Mutating a minibinder against pyruvate-flavodoxin oxidoreductase

The target is pyruvate-flavodoxin oxidoreductase from Nostocaceae.

Target sequence: MSTAMHNQKAAVDSGQWLLYRFNPDRIKQGENPLQLDSRTPKLPLEQYMYLENRFKMLTKSNQEAAQQLLKEAQADVKTRWQMYQYLAARNYEIEQ

Starting binder: SYIRRMMREFARFMAGSGYSVEWFEENDLIFVRLRKKSGRILEQVMYLDENGDLVVIFEREVPQ

Folding the sequences together gives this model.
Amino acid sequence: MSTAMHNQKAAVDSGQWLLYRFNPDRIKQGENPLQLDSRTPKLPLEQYMYLENRFKMLTKSNQEAAQQLLKEAQADVKTRWQMYQYLAARNYEIEQ
Amino acid sequence: SYIRRMMREFARFMAGSGYSVEWFEENDLIFVRLRKKSGRILEQVMYLDENGDLVVIFEREVPQ
């Protein structure tokens, strides 16, 4: 398995990449058109970011800045997860 | 076309959450840009699977 494929898995497992599918025709059957394919993130985001050379170098040159970037990235991932979970949980009624 | 209809409906769906959608198709992939009024941009790549679903296979937030 290539290094690129390993990094993609880590991006999904950490929540950095959100995988979903969309089909509006499901609304006609009373189903939500957006379905999450990603599971709840289980990989700490720091582990994923450490795979990125820019973050790795920053941890060596300025630890305080690296910690702040990680904190902001964690908040962003959490916010996006909450948004997509809300969208995927919306109920749709079949119109008569 | 089917893809054009699907992307039109996707854009309507995402507008409800405050995103505008721009997209283009190339080599059987759909390249998508989602933009909020705040200036945040998400870029995605999708494909159309055998069931007619738009499937997201890549997403990143564009740095501001």

All structures and binding outcomes here are computed predictions, untested by experiment.

1. Q: With the starting binder as the baseline, what does V55S/E61F do?

A: The ranking hardly moves, and the baseline stays. On binder strand 4, F61 lies against target D76 and R80, replacing a glutamate that holds its negative charge near that of D76. However, S55 only grazes target R21, where valine fits closely, and binder D49 loses its salt bridge to R21. New contacts elsewhere include binder M46 with target Y20, so gains and losses may cancel.

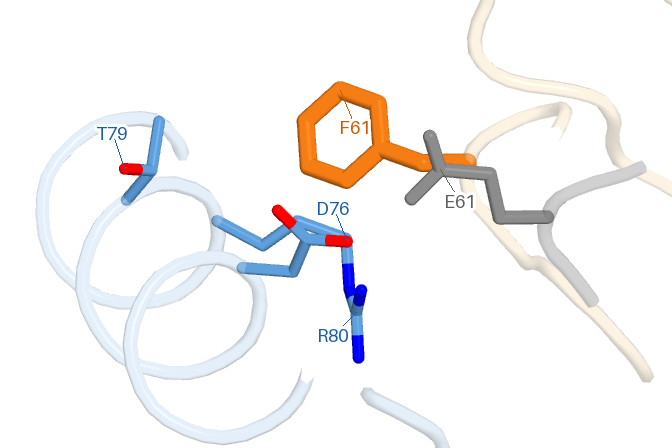
Binder E61F beside target D76, T79 and R80, with the old side chain gray, the new one orange and target residues blue. Here and below, any dashes link polar atoms that lie close in one sampled model; a bond that most other predictions lack is treated as absent in the text.

2. Q: How does F13Q/L42M compare with the baseline?

A: It ranks about level and is not kept. In the binder helix, F13 reaches a hydrophobic patch of target F22, P33, L34 and L87, whereas glutamine retains only F22. On binder strand 3, methionine rests against target R80 just as leucine does. The contacts do not explain why losing the ring costs so little.

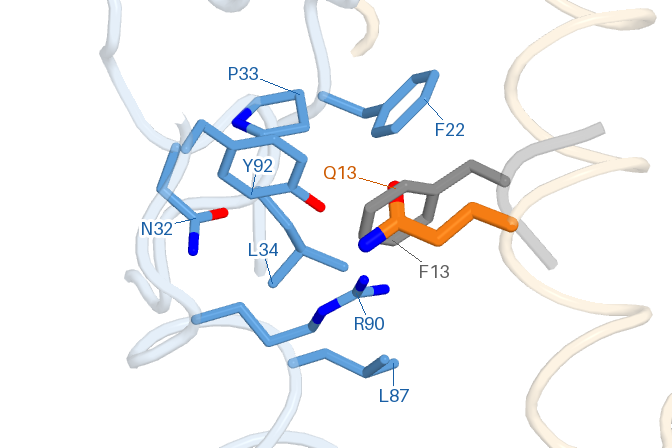
Binder F13Q among target residues including F22, P33, L34 and L87.

3. Q: What is the predicted effect of M46K/E61N?

A: It is roughly neutral, so the baseline stands. On binder strand 3, lysine hydrogen-bonds to target Y20, which M46 only brushes. N61 removes the like charge near target D76. Possibly offsetting this, binder Q44 loses its packing against target Y20, and binder D49 its salt bridge with target R21.

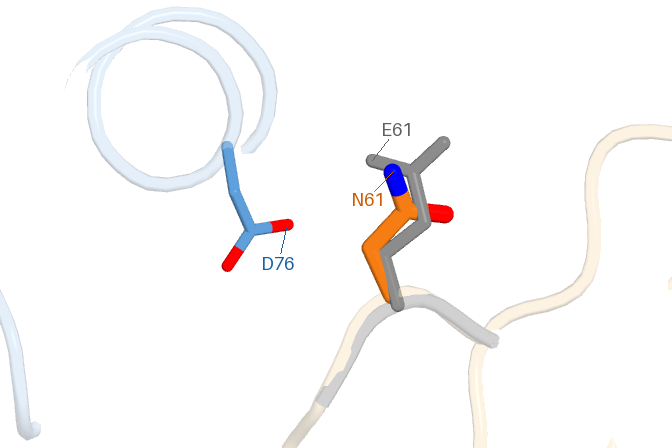
Binder E61N near target D76, with the old binder laid onto the new pose.

4. Q: Where does F10P/L34Q rank?

A: It ranks far lower and is dropped. Binder F10 normally sits against the rings of target Y20 and F22, while binder L34, on strand 2, just reaches target Y84. The variant cannot be placed reliably, so its contacts are unknown. Proline probably disrupts the helix, and polar glutamine may unsettle the fold, but their effects cannot be separated.

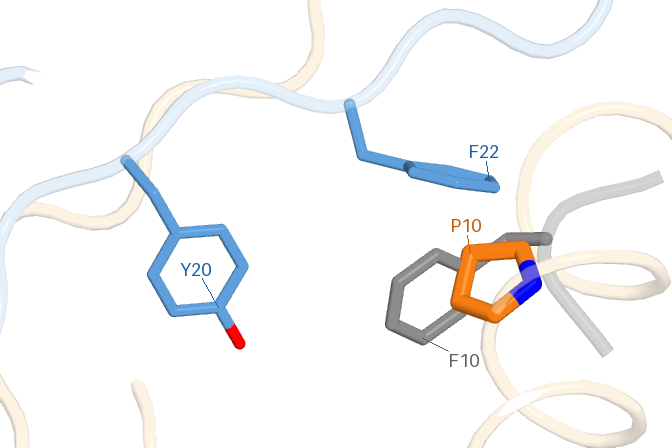
Binder F10P with target Y20 and F22.

5. Q: Is L54Y expected to help or hurt?

A: It is expected to hurt, and leucine stays. Binder L54, on strand 4, meets target F22 through both a backbone hydrogen bond and hydrophobic contact. With tyrosine, no dependable binding arrangement emerges. Its long, hydroxyl-tipped side chain may fit poorly here, though there are no new contacts to confirm that.

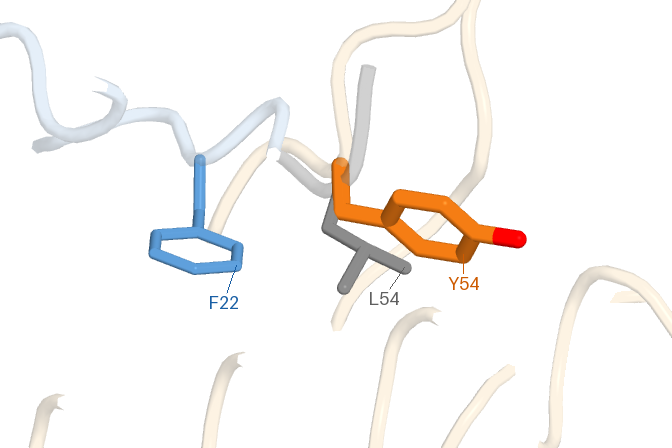
Binder L54Y beside target F22.

6. Q: How does D49N/L54P fare?

A: It comes out far behind in the prediction and is discarded. Its placement is too uncertain to read contacts from. Asparagine lacks the charge that binder D49 pairs with target R21, and proline has no backbone NH, so it probably disturbs the strand pairing between binder position 54 and target F22. Either mutation could contribute.

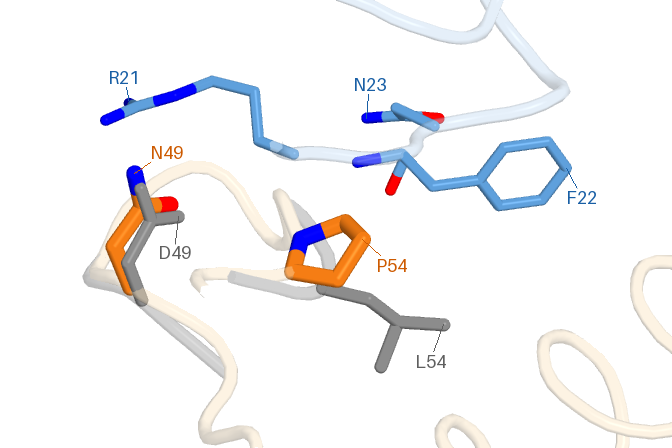
Binder L54P and D49N near target R21, F22 and N23, with the variant laid onto the earlier design's pose.

7. Q: What happens with S17G/N51D?

A: The pair ranks worse, leaving the baseline in place. Binder S17, in the helix, only skims target L87, and binder N51, in a loop, only skims target N23. Such faint contacts do not explain why the variant finds no convincing position. Glycine may loosen the helix, or the added charge may be unfavorable.

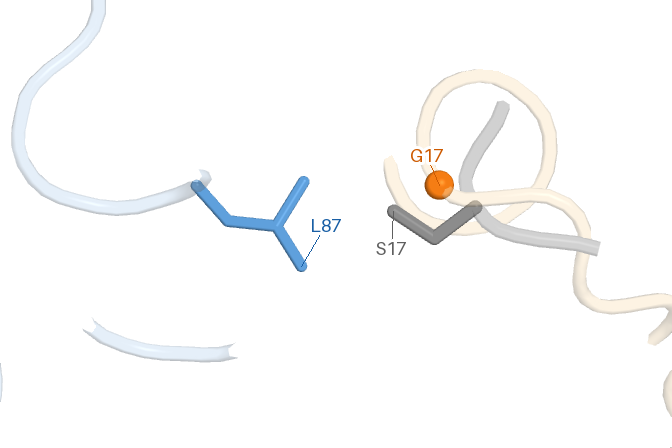
Binder S17G next to target L87.

8. Q: What does R40A do to the ranking?

A: It leaves it about unchanged and is not adopted. Binder R40, on strand 3, forms a salt bridge with target D76, while alanine makes no lasting contact. Because the mutation is tried alone, it suggests that this bridge adds little to predicted binding, as is common for charge pairs exposed to water.

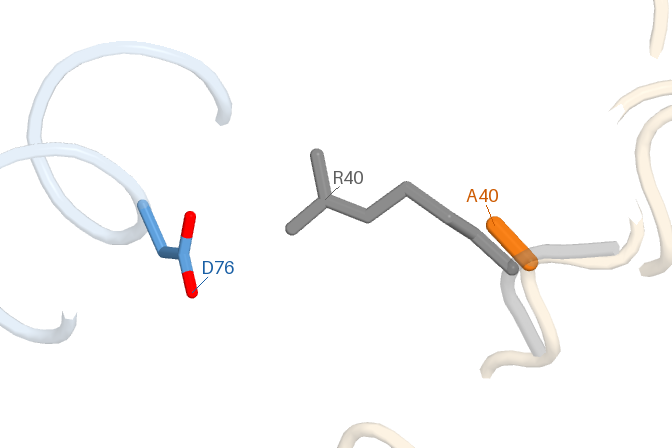
Binder R40A near target D76.

9. Q: Where does L54F/E59V stand against the baseline?

A: The two are about tied, and the baseline remains. Binder F54 preserves both the backbone bond and the packing with target F22, so a ring alone does not explain the L54Y result. Farther along strand 4, V59 gives up the glutamate's salt bridge to target R80 and its hydrogen bonds to target W17 and Y84. These appear dispensable, at least alongside F54.

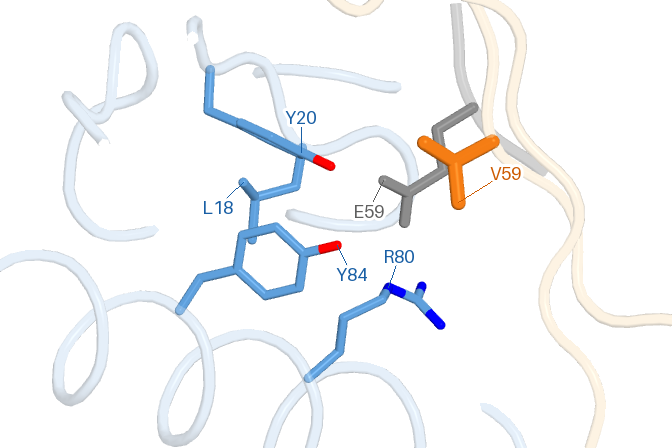
Binder E59V with target L18, Y20, R80 and Y84.

10. Q: How does the prediction respond to R40G/E61Q?

A: It shows little change, and neither mutation is kept. Glycine, like alanine, removes the salt bridge to target D76. Binder Q61 replaces the like charge near D76 with a hydrogen bond to target R80, while binder E59 trades its R80 salt bridge for a bond to the backbone of target L18. This charged patch seems to accept several arrangements.

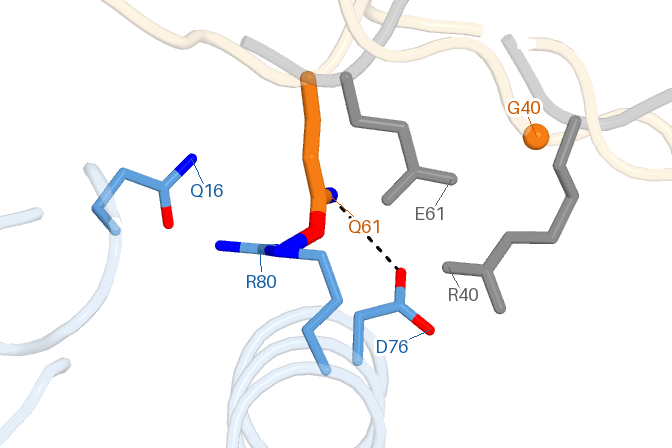
Binder E61Q and R40G with target Q16, D76 and R80.

11. Q: What comes of M14F/L54T?

A: It ranks much the same, so the baseline holds. In the binder helix, M14 scarcely reaches target Y84, whereas phenylalanine nestles against target Y20, L34 and Y84. Binder T54 keeps the backbone pairing with target F22 but exchanges hydrophobic packing for a further hydrogen bond to that backbone. Packing gained at one site may balance packing lost at the other.

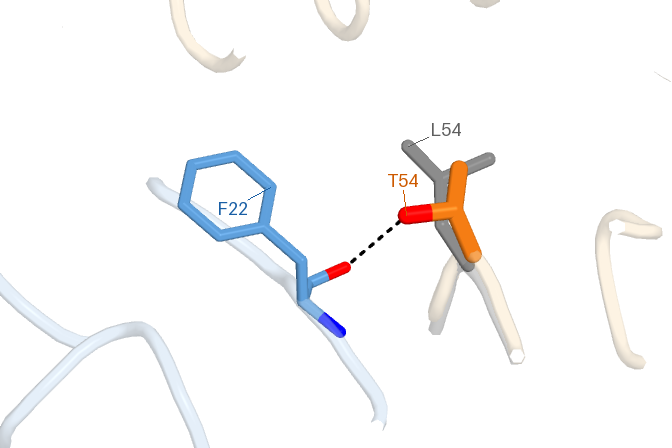
Binder L54T beside target F22.

12. Q: How does F10H rank?

A: It ranks far higher and becomes the baseline. Phenylalanine offers target Y20 and F22 only nonpolar contact. Histidine still lies against F22, but it also hydrogen-bonds to Y20. A compact ring with polar nitrogens plausibly suits a site that combines aromatic surface with a tyrosine hydroxyl. The gain comes even though binder D53 stops resting against target R21.

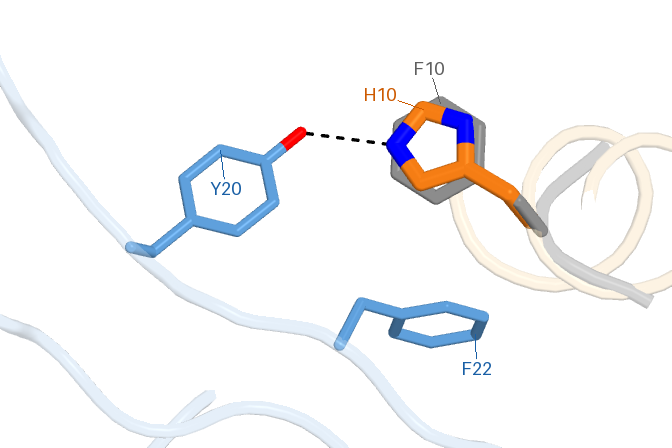
Binder F10H with target Y20 and F22.

13. Q: On the baseline carrying H10, what does D53E do?

A: The predicted effect is negative, so aspartate stays. Binder D53, on strand 4, hydrogen-bonds to target N23 and forms a salt bridge with target R26. Glutamate keeps the bridge but merely leans on N23. With the charge unchanged, the likely cause is that the longer side chain misplaces the carboxylate for that hydrogen bond.

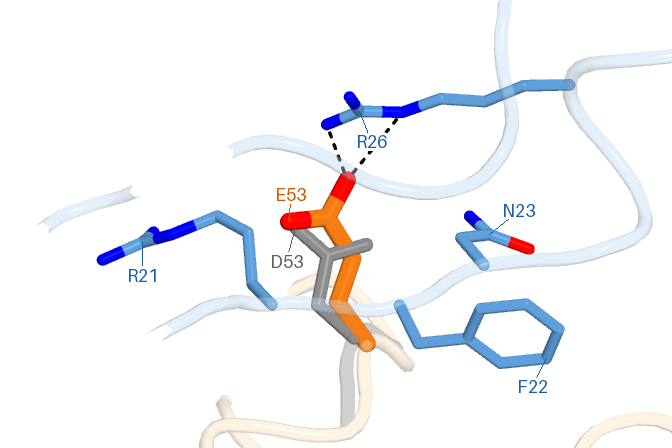
Binder D53E with target R21, F22, N23 and R26.

14. Q: How does H10Y/S17G compare?

A: It ranks far worse and is set aside. Binder Y10 still hydrogen-bonds to target Y20 and contacts target F22, so that bond alone does not secure a high rank; histidine's smaller size may matter too. G17 loses a faint contact with target L87 and may weaken the helix, and binder R40 now sits near the like charge of target R80. Neither mutation can be blamed alone.

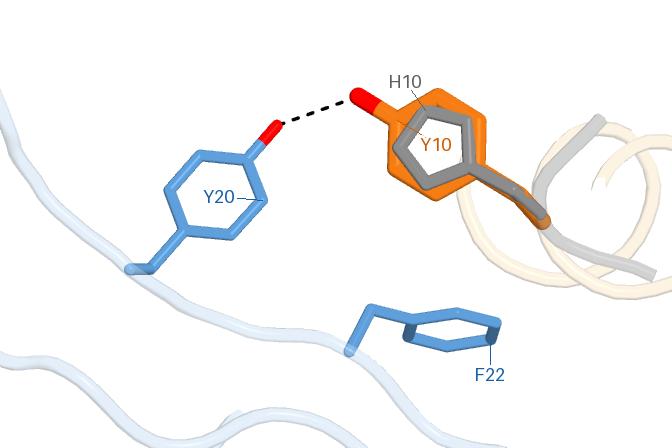
Binder H10Y with target Y20 and F22.

15. Q: What is expected from S17V/V21P?

A: The pair is expected to help, and both mutations enter the baseline. Binder V17 settles against target L87, where serine only brushes M83 and L87, and a nonpolar side chain plausibly suits that greasy surface. Binder position 21, in a loop, has no persistent target contact before or after. Proline might stiffen the loop, so the credit cannot be assigned to valine alone.

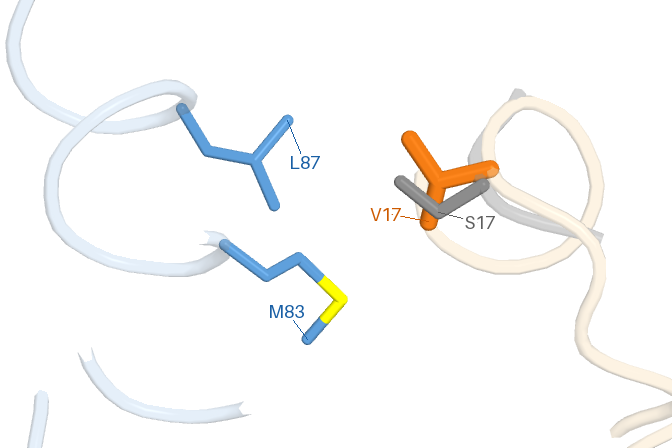
Binder S17V beside target M83 and L87.

16. Q: Where does L34I/K36L land?

A: It comes out ahead in the prediction and is carried forward. These binder strand 2 positions previously have no steady hold on the target; now I34 grazes target Y84, and L36 grazes target D76 and R80. The binder helix also gains contacts: M6 with target N23, M14 with target Y84, and V17 with target M83. Binder E61 no longer sits close to target D76. The benefit may therefore be indirect, through a better-seated helix.

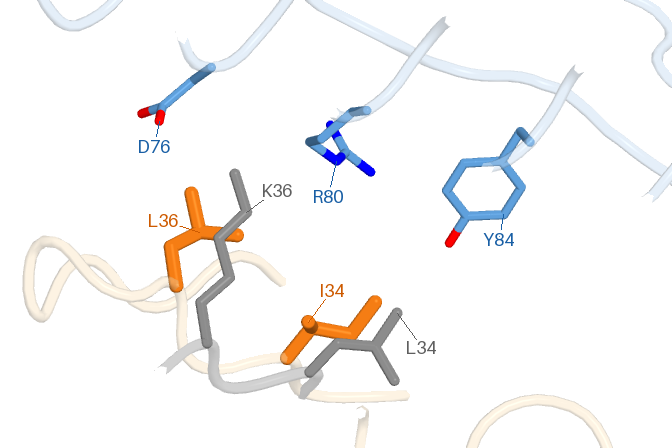
Binder K36L and L34I near target D76, R80 and Y84, with the old binder laid onto the new pose.

17. Q: What is the outcome of L36K/Q44P?

A: The predicted effect is strongly negative, and the baseline is retained. Restored binder K36 forms a salt bridge with target D76, but P44 loses the glutamine's hydrogen bonds to target Y20 and Y84. Packing also disappears between binder M14 and target Y84, and between binder L42 and target R80. Proline is the likelier cause, since it can also distort strand 3, although the trial does not isolate it.

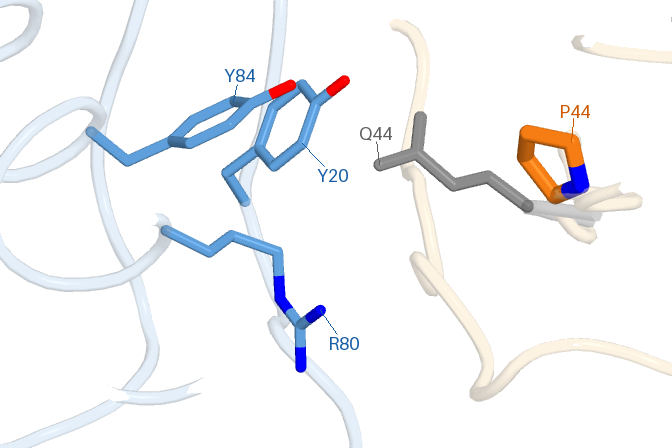
Binder Q44P with target Y20, R80 and Y84.

The best design overall is the one from trial 16, carrying F10H/S17V/V21P/L34I/K36L. It ranks far higher than the start, and its interface is predicted with confidence.

Final binder: SYIRRMMREHARFMAGVGYSPEWFEENDLIFVRIRLKSGRILEQVMYLDENGDLVVIFEREVPQ

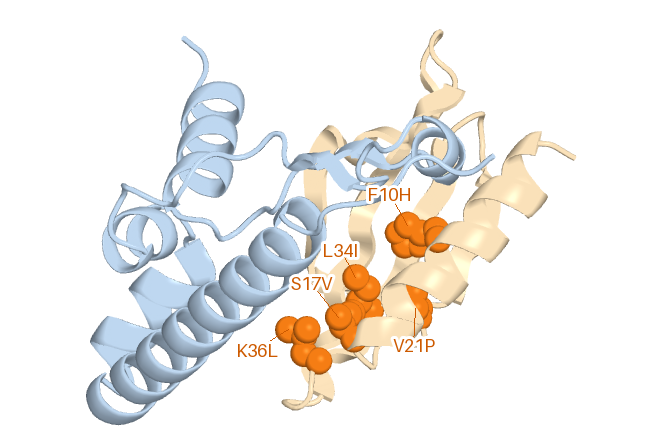
The whole final complex, with the target pale blue, the binder pale orange and side chains that differ from the start as orange spheres.

Against this target, the predictions favor a binder that pairs a strand with the target's strand and lays a helix over the neighboring hydrophobic surface. Binder L54 and V56 supply the backbone bonds to target F22 and Y20. Position 54 also accepts phenylalanine or threonine in the combinations tried, while position 53 prefers aspartate to glutamate for meeting target N23 and R26.

The clearest preference is histidine at binder position 10, touching target F22 and hydrogen-bonding to target Y20. Binder Q44, whose amide can link target Y20 and Y84, appears worth preserving. Nonpolar V17 facing target M83 and L87 is favored together with P21, as is the binder pair I34 and L36.

The predictions argue against tyrosine at binder position 54. From paired mutations only, they also caution against proline at 10, 44 or 54, glycine at 17 and tyrosine at 10. Reworking the charges at binder positions 40, 59 and 61, opposite target D76 and R80, makes little difference to predicted binding.